# Fitting a Nanobody to a Helical Face of a NusA-like Protein

The target is the NusA-like transcription termination signal-binding factor, possibly one domain of it. The site is built mostly from helices, and it poses a mixed chemical problem. Greasy side chains offer a surface to cover, but acidic and basic residues surround them, so a binder must bury oil without stranding or clashing with charge. The binder is a nanobody, a single antibody domain that makes contact mainly through three loops, CDR1 to CDR3.

Structures and outcomes alike are computed, not measured: the effect of each swap is inferred from how a structure prediction model rates the interface.

Target sequence: MTIVFDTETIKIINIFETLTQVSVKDCILMDDRIYVLTEEGELKKLRENGHVLRNLEKTLNKKILIFEYSKDLSLFLKNSIKGMRELKIRNEKEKKIVEIVVESSFKSLAIGKDGKNIKALRQILKRNYDVDNLVIR

Starting nanobody: QVKLQESGGGLVQPGESLTLSCAVSVRSFSNYLMGWYRQAPGKQREMVASIISDGDSGYLDSVKGRFTVSRDNTKNTVKLQMNSLKPEDTAIYYCNAIRIVRLNAFKYWGQGTQVTVSS

Predicted complex (target, then binder):
Amino acid sequence: MTIVFDTETIKIINIFETLTQVSVKDCILMDDRIYVLTEEGELKKLRENGHVLRNLEKTLNKKILIFEYSKDLSLFLKNSIKGMRELKIRNEKEKKIVEIVVESSFKSLAIGKDGKNIKALRQILKRNYDVDNLVIR
Amino acid sequence: QVKLQESGGGLVQPGESLTLSCAVSVRSFSNYLMGWYRQAPGKQREMVASIISDGDSGYLDSVKGRFTVSRDNTKNTVKLQMNSLKPEDTAIYYCNAIRIVRLNAFKYWGQGTQVTVSS
């Protein structure tokens, strides 16, 4: 699948890569939030740049949430969803569906205000893993 | 026009210290993310240290504890104190400034100053 970015998203990717030296695989903008998916192995570079990221959040007046791509979908989900306890991947009528169980204390975090976190995660999963749906129980 | 001028490089022995300085000709210096990069022969340019307006800074792992970046927002200067220098620190050191304006990143470089640590 070829990901096509609008102009605003391209500019934000460029800013992020310029300031952090991290390669970005995907980026999703939602209101006051920016969801960045880094290339595999790139997240460790951000530990040198915590001060830069905090400054960028202030400059853009947006929260920045960062995920790291992994060739292993299960590892990506485990690393990206705090409190994930169970994972099931199934195929139903040519659709790939990911079902997860999240500890009740972390469900609202996984879903996010107005469902923003789960919506962004669904887009990442569709665009980068060909996952048609994510179900949180 | 943003101009960056590095100074303070030279030839030193292992274990010695150097202070690099960067003079920056801008009106709103506090709006810039400042940094030091280095490039050894045959290698890619790498970030060594960076510092934002309030003094928060970050360092390349191999220089942590030996190098200290600082800035003076009234004199428009950035300094890199380099202690316990090693031959592998030999490189051209570049001052770098980055500013974000209306979702555009503007990046500026100095011409560099040579640091050579004898082997």

Numbering simply counts along each chain, not by an antibody scheme. In the starting model, the binder's CDR3 residues I98, I100 and L103 cover the target's greasy I15 and L19 and their neighbors. CDR2 works around the target's H51 and N55, with D56 pairing with the target's R54. This design is the first parent. Each mutant is made from the current parent and replaces it only if it is predicted to bind better.

## 1. S30T and I52K

Next to the parent, the S30T and I52K mutant is predicted to bind the target far worse, so the parent stays. S30, in CDR1, has no steady target contact. I52, in CDR2, rests against the target's N55. With both swaps the model settles on no reliable arrangement, so new contacts can't be read. One possible reason is that lysine brings positive charge to a region where the target already has R54 and K58.

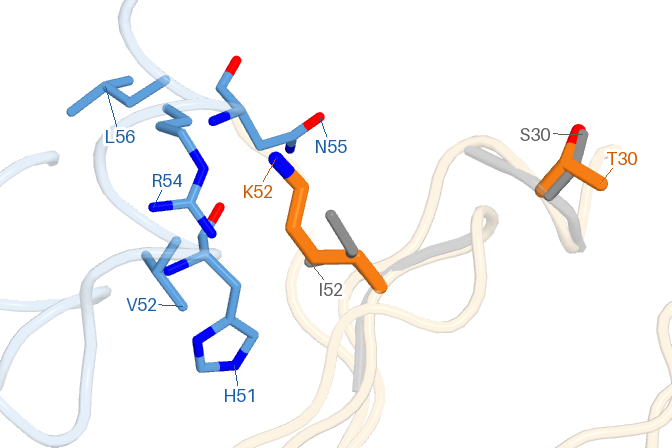
The S30T and I52K mutant laid onto the parent's pose, with old side chains in gray, new ones in orange and target residues H51, V52, R54, N55 and L56 in blue. These views use one predicted model apiece and draw its polar contacts as dashes; the discussion ignores those that don't recur across predictions.

## 2. S57M and L103Y

The binder bearing S57M and L103Y is predicted to underperform the parent by a wide margin, and the parent is kept. S57, in CDR2, only grazes the target's H51. L103, in CDR3, does more, lying against E8, K11 and I15 of the target. The mutant has no dependable pose. Tyrosine is bulkier and more polar than leucine and may fit this partly greasy spot less well, but the pair can't show which swap matters.

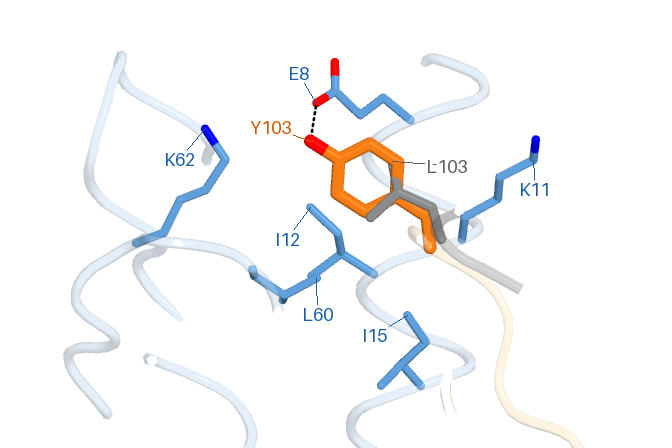
L103Y in close-up, with target residues E8, K11, I12, I15, L60 and K62.

## 3. G58I and Y59L

G58I with Y59L is likely a large setback, and the parent carries on. Both residues are in CDR2. The backbone of G58 hydrogen-bonds to the target's H51, while Y59 lightly touches the target's E48. Neither contact can be traced in the mutant, whose placement is uncertain. Glycine has no side chain, so isoleucine's bulk may crowd the place where the loop meets H51.

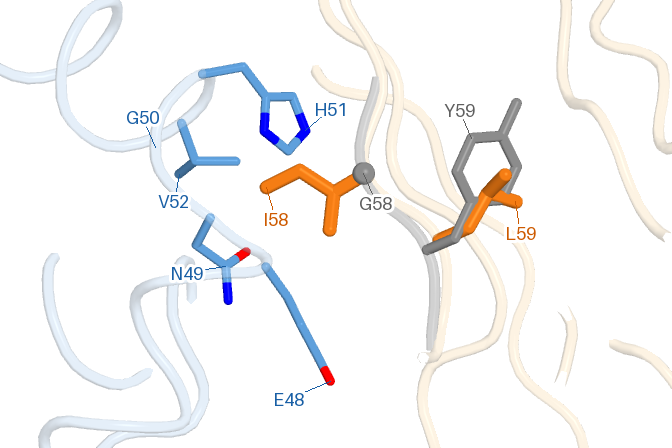
The G58I and Y59L mutant laid onto the parent's pose, with target residues E48, N49, G50, H51 and V52.

## 4. S57T and N104K

Next to the parent, the S57T and N104K mutant is predicted to bind the target worse, so it isn't carried forward. T57 keeps the slight touch on the target's H51 that S57 had. In CDR3, N104 lightly touches the target's K11 and I15, whereas K104 reaches only I15. Asparagine is polar and uncharged, so it can sit beside K11, while a second lysine would tend to repel it. That may contribute, though S57T came along too.

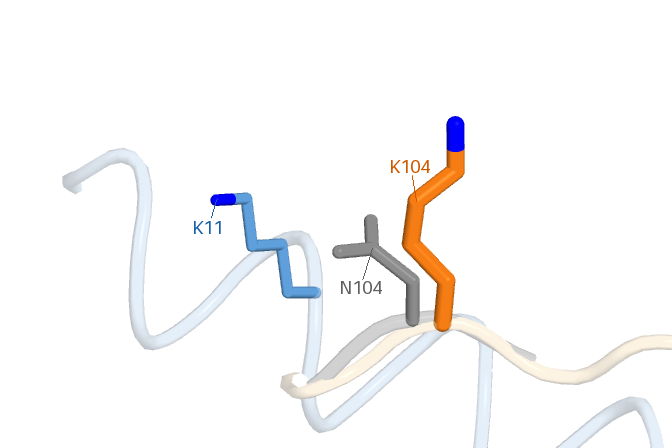
N104K in close-up, beside target residue K11.

## 5. I52R and G58S

The binder bearing I52R and G58S is predicted to fall far short of the parent, which remains in place. Both swaps are in CDR2: I52 covers the target's N55, and G58 supplies the backbone hydrogen bond to H51. The mutant's pose is too uncertain to show what replaces them. As with lysine, arginine's positive charge may suit position 52 poorly with the target's R54 and K58 nearby, but the swap at glycine could equally be to blame.

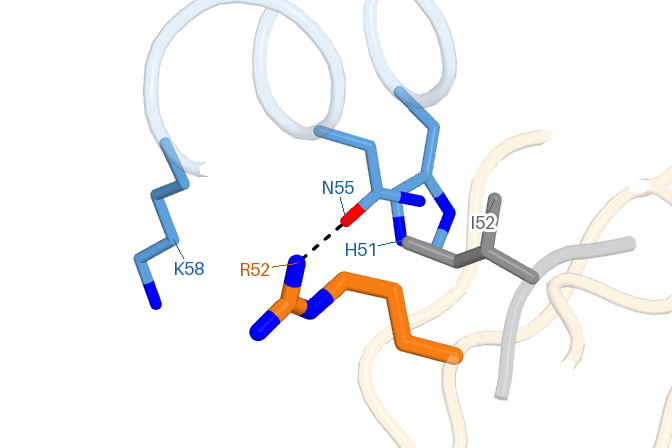
I52R in close-up, with target residues H51, N55 and K58.

## 6. I98Y and K107R

I98Y with K107R is likely a wash, and the parent stays. Both positions are in CDR3. I98 packs against the target's T18 and L19; Y98 keeps L19 but gives up T18. K107 also leans on T18, while R107 makes only light contact with T18 and L19. Tyrosine's aromatic ring can still cover a greasy leucine, which may be why the exchange costs little.

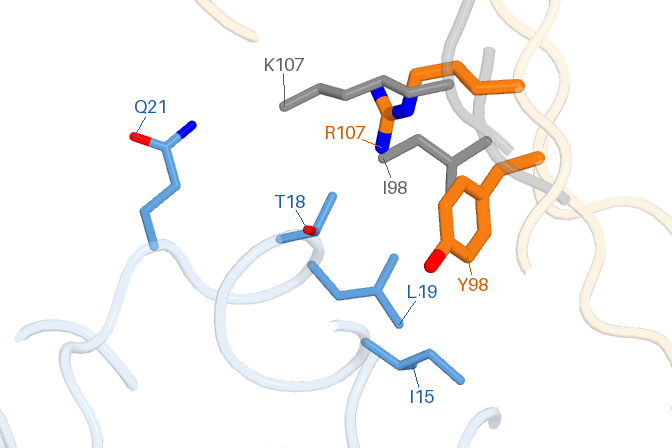
I98Y and K107R in close-up, with target residues I15, T18, L19 and Q21.

## 7. S50P and G58P

Next to the parent, the S50P and G58P mutant is predicted to bind the target far worse, and the parent is unchanged. Both CDR2 residues hydrogen-bond to the target's H51, S50 directly and G58 through its backbone. The mutant yields no trustworthy pose. Proline is rigid and lacks serine's hydroxyl, so two of them may disturb the loop's hold on H51. The pair doesn't separate their effects.

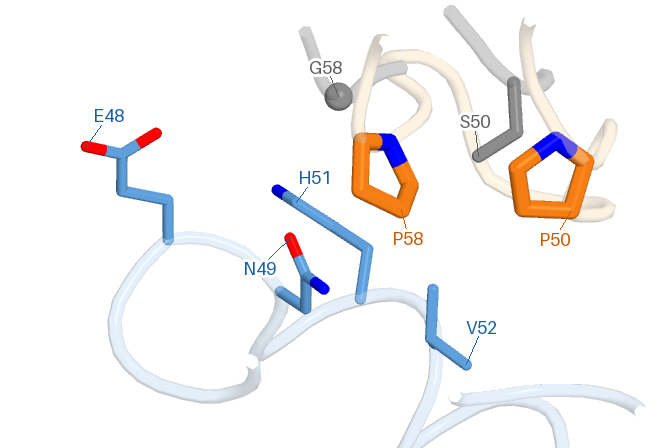
S50P and G58P in close-up, with target residues E48, N49, H51 and V52.

## 8. S57T and N104A

The binder bearing S57T and N104A is predicted to underperform the parent, which is retained. T57 again only brushes the target's H51. A104 keeps a faint touch on I15 but loses the one on K11, as K104 did. Elsewhere, the binder's D56 loses its salt bridge with the target's R54. Alanine can't offer the polar group that asparagine holds near K11, which may matter, but S57T is present in both mutants tried at 104 and could share the cost.

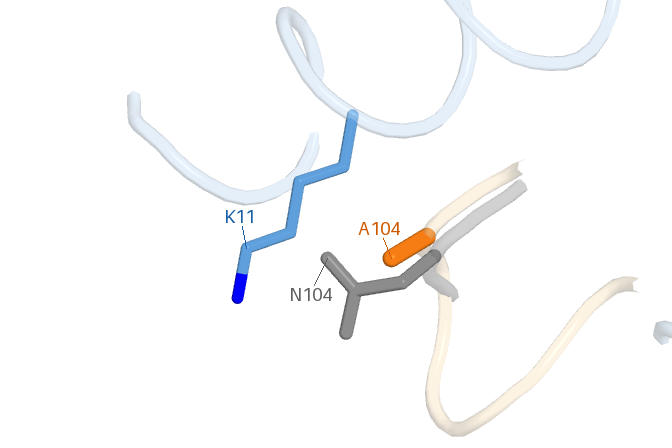
N104A in close-up, beside target residue K11.

## 9. I98Y and A105L

I98Y with A105L is likely a large improvement, and this mutant becomes the new parent. Y98 now packs against both T18 and L19 of the target, as I98 did. A105, also in CDR3, touches only T18, while L105 covers T18 and I15. Away from the swaps, the binder's K64 gains a salt bridge with the target's E48. Leucine's larger greasy side chain probably helps cover I15. I98Y roughly broke even when paired with K107R, which hints at A105L's importance without isolating it.

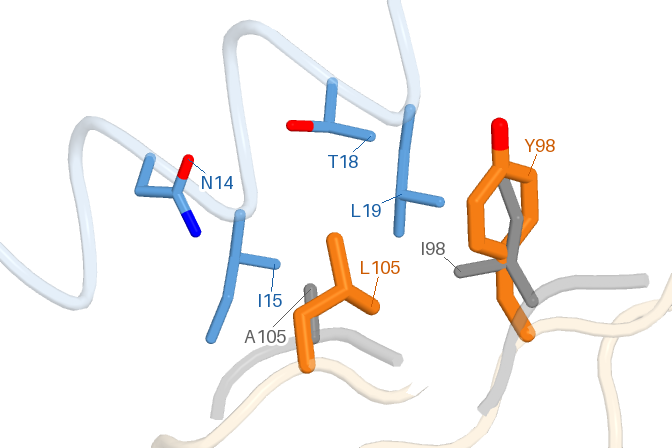
A105L and I98Y in close-up, with target residues N14, I15, T18 and L19.

## 10. I52F and K107Q

Next to the parent, the I52F and K107Q mutant is predicted to bind the target better, and it becomes the new parent. In CDR2, I52 packs on the target's H51 and N55; F52 keeps N55 and adds K58 and T59. Q107 makes only light contact, as K107 did. The whole pose shifts. The binder's M47 gains a backbone hydrogen bond to N49 and packs on H51, and L33 reaches N55, while K64 loses its salt bridge with E48. Phenylalanine's broad, uncharged ring may suit this patch, though the shift and the second swap blur the credit.

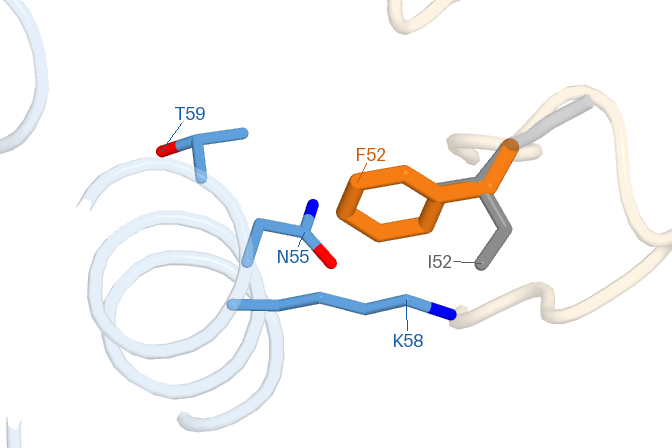
I52F in close-up, with the old binder laid onto the new pose and target residues N55, K58 and T59.

## 11. D54F and L105T

The binder bearing D54F and L105T is predicted to do far worse than the parent, which stays. D54, in CDR2, forms a salt bridge with the target's K58, and L105 packs on T18 and L19. The mutant has no reliable pose. Phenylalanine can't pair with lysine's charge, and threonine is smaller and more polar than leucine. Either loss could plausibly hurt, and the pair can't rank them.

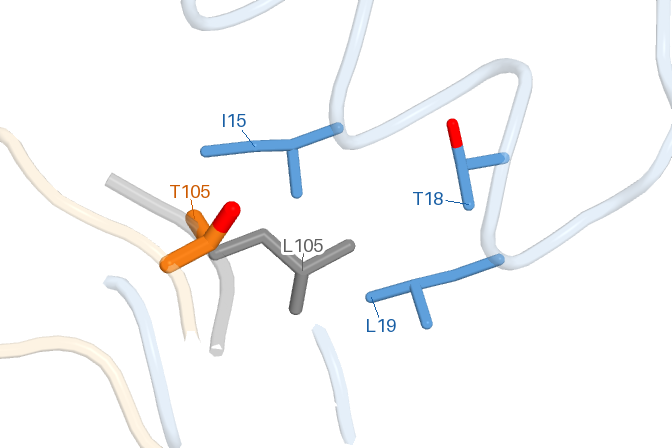
The L105T mutant laid onto the parent's pose, with target residues I15, T18 and L19.

## 12. G58N and L105A

G58N with L105A is likely a large setback, so the parent is kept. This time the contacts can be read. N58 gains a hydrogen bond to the target's N49 and packs on V52, yet A105 has no steady contact where L105 covered T18 and L19. The binder's M47 and S50 also lose their hydrogen bonds to N49 and H51. Alanine is probably too small to cover this greasy patch, and the new contacts at 58 don't make up for what is lost.

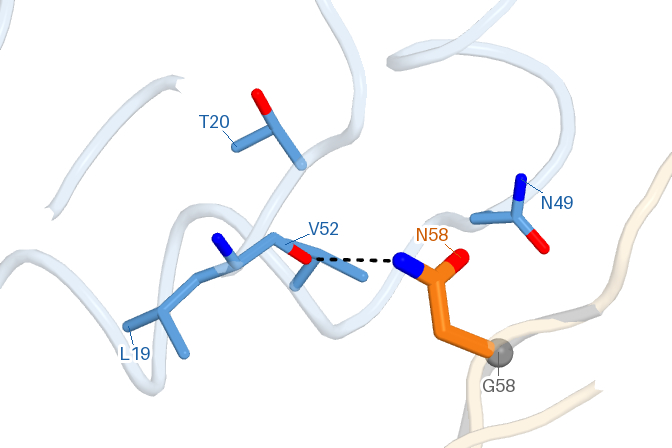
G58N in close-up, with the old binder laid onto the new pose and target residues L19, T20, N49 and V52.

## 13. D54E and I100V

Next to the parent, the D54E and I100V mutant is predicted to bind the target equally well, so the parent stays. E54 keeps the salt bridge with the target's K58. In CDR3, I100 packs on I15 and L60, while V100 packs on I15 and T59. Both swaps preserve the character of the side chain, acidic in one case and greasy in the other, which probably explains the small effect.

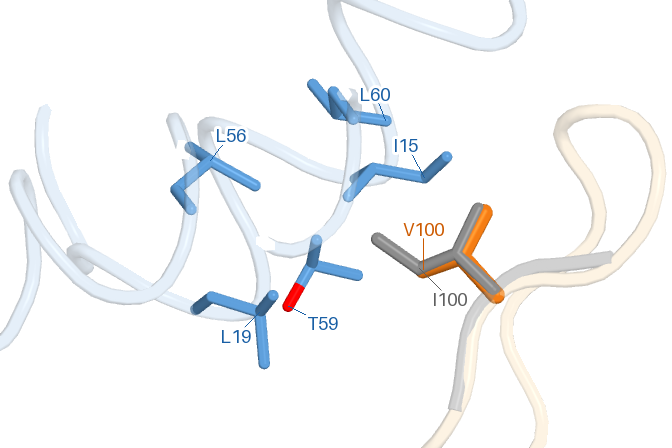
I100V in close-up, with target residues I15, L19, L56, T59 and L60.

## 14. Y59F and L105F

The binder bearing Y59F and L105F is predicted to underperform the parent, which is retained. In CDR2, Y59 lightly touches the target's N49 and H51, while F59 gains a backbone hydrogen bond to H51. F105 keeps L105's contacts with T18 and L19 and adds I15. F52 does lose its contact with T59, but on balance the contacts don't explain the result.

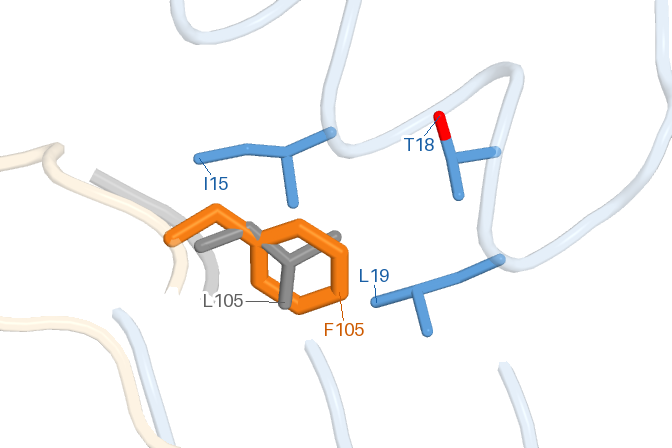
L105F in close-up, with target residues I15, T18 and L19.

## 15. F52G and L103Y

F52G with L103Y is likely a setback, and the parent stands. F52 covers the target's N55, K58 and T59; G52 has no steady contact at all. Y103 keeps L103's contacts with E8, K11 and I12, and adds L60 and a hydrogen bond to K62. The clearest loss is at 52, where glycine has no side chain to cover the target, though the pair can't assign the blame.

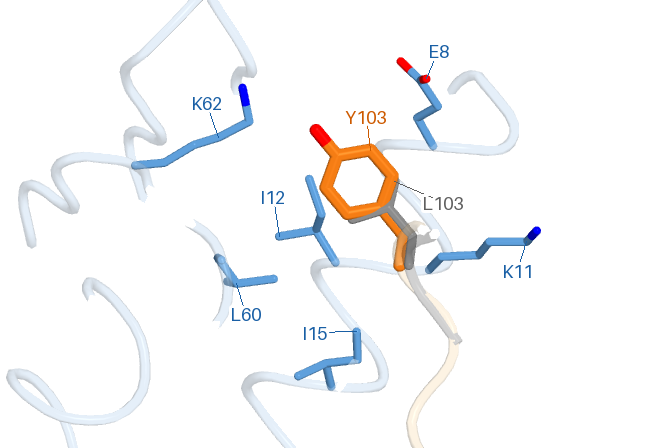
L103Y in close-up, with target residues E8, K11, I12, I15, L60 and K62.

## What this target wants from a binder

The best design overall is the mutant from the tenth round, which carries I52F, I98Y, A105L and K107Q. It is predicted to bind far better than the starting nanobody.

Final nanobody: QVKLQESGGGLVQPGESLTLSCAVSVRSFSNYLMGWYRQAPGKQREMVASIFSDGDSGYLDSVKGRFTVSRDNTKNTVKLQMNSLKPEDTAIYYCNAYRIVRLNLFQYWGQGTQVTVSS

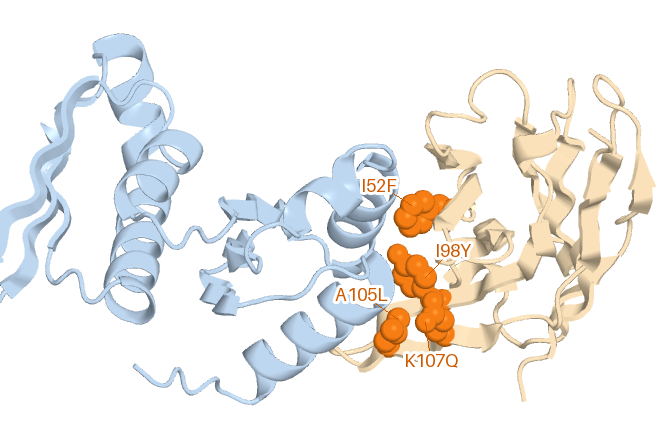
The whole final complex, with the target in pale blue, the binder in pale orange and the side chains that differ from the start as orange spheres.

The predictions favor a greasy CDR3 surface over the target's I15, T18 and L19. Position 105 appears to want leucine: alanine and threonine appear in much weaker mutants, and larger phenylalanine in a weaker one, always alongside another swap. Position 98 accepts tyrosine, and position 100 takes isoleucine or valine. Leucine looks the safer choice at 103, since tyrosine there was in two losing pairs, even though it gained contacts in one.

In CDR2, the predictions favor a broad, uncharged side chain at 52, with phenylalanine the best tried. Lysine, arginine and glycine there all came in losing pairs. Position 54 should stay acidic to pair with the target's K58; aspartate and glutamate both serve. Glycine is the choice to keep at 58, because isoleucine, serine, proline and asparagine each appeared in a much weaker mutant, though never alone. Asparagine at 104 also looks worth keeping beside the target's K11, with the caveat that both replacements came with S57T.

In short, cover the greasy patch with side chains that fit, answer K58 with an acid, and avoid adding positive charge at 52 or bulk at 58.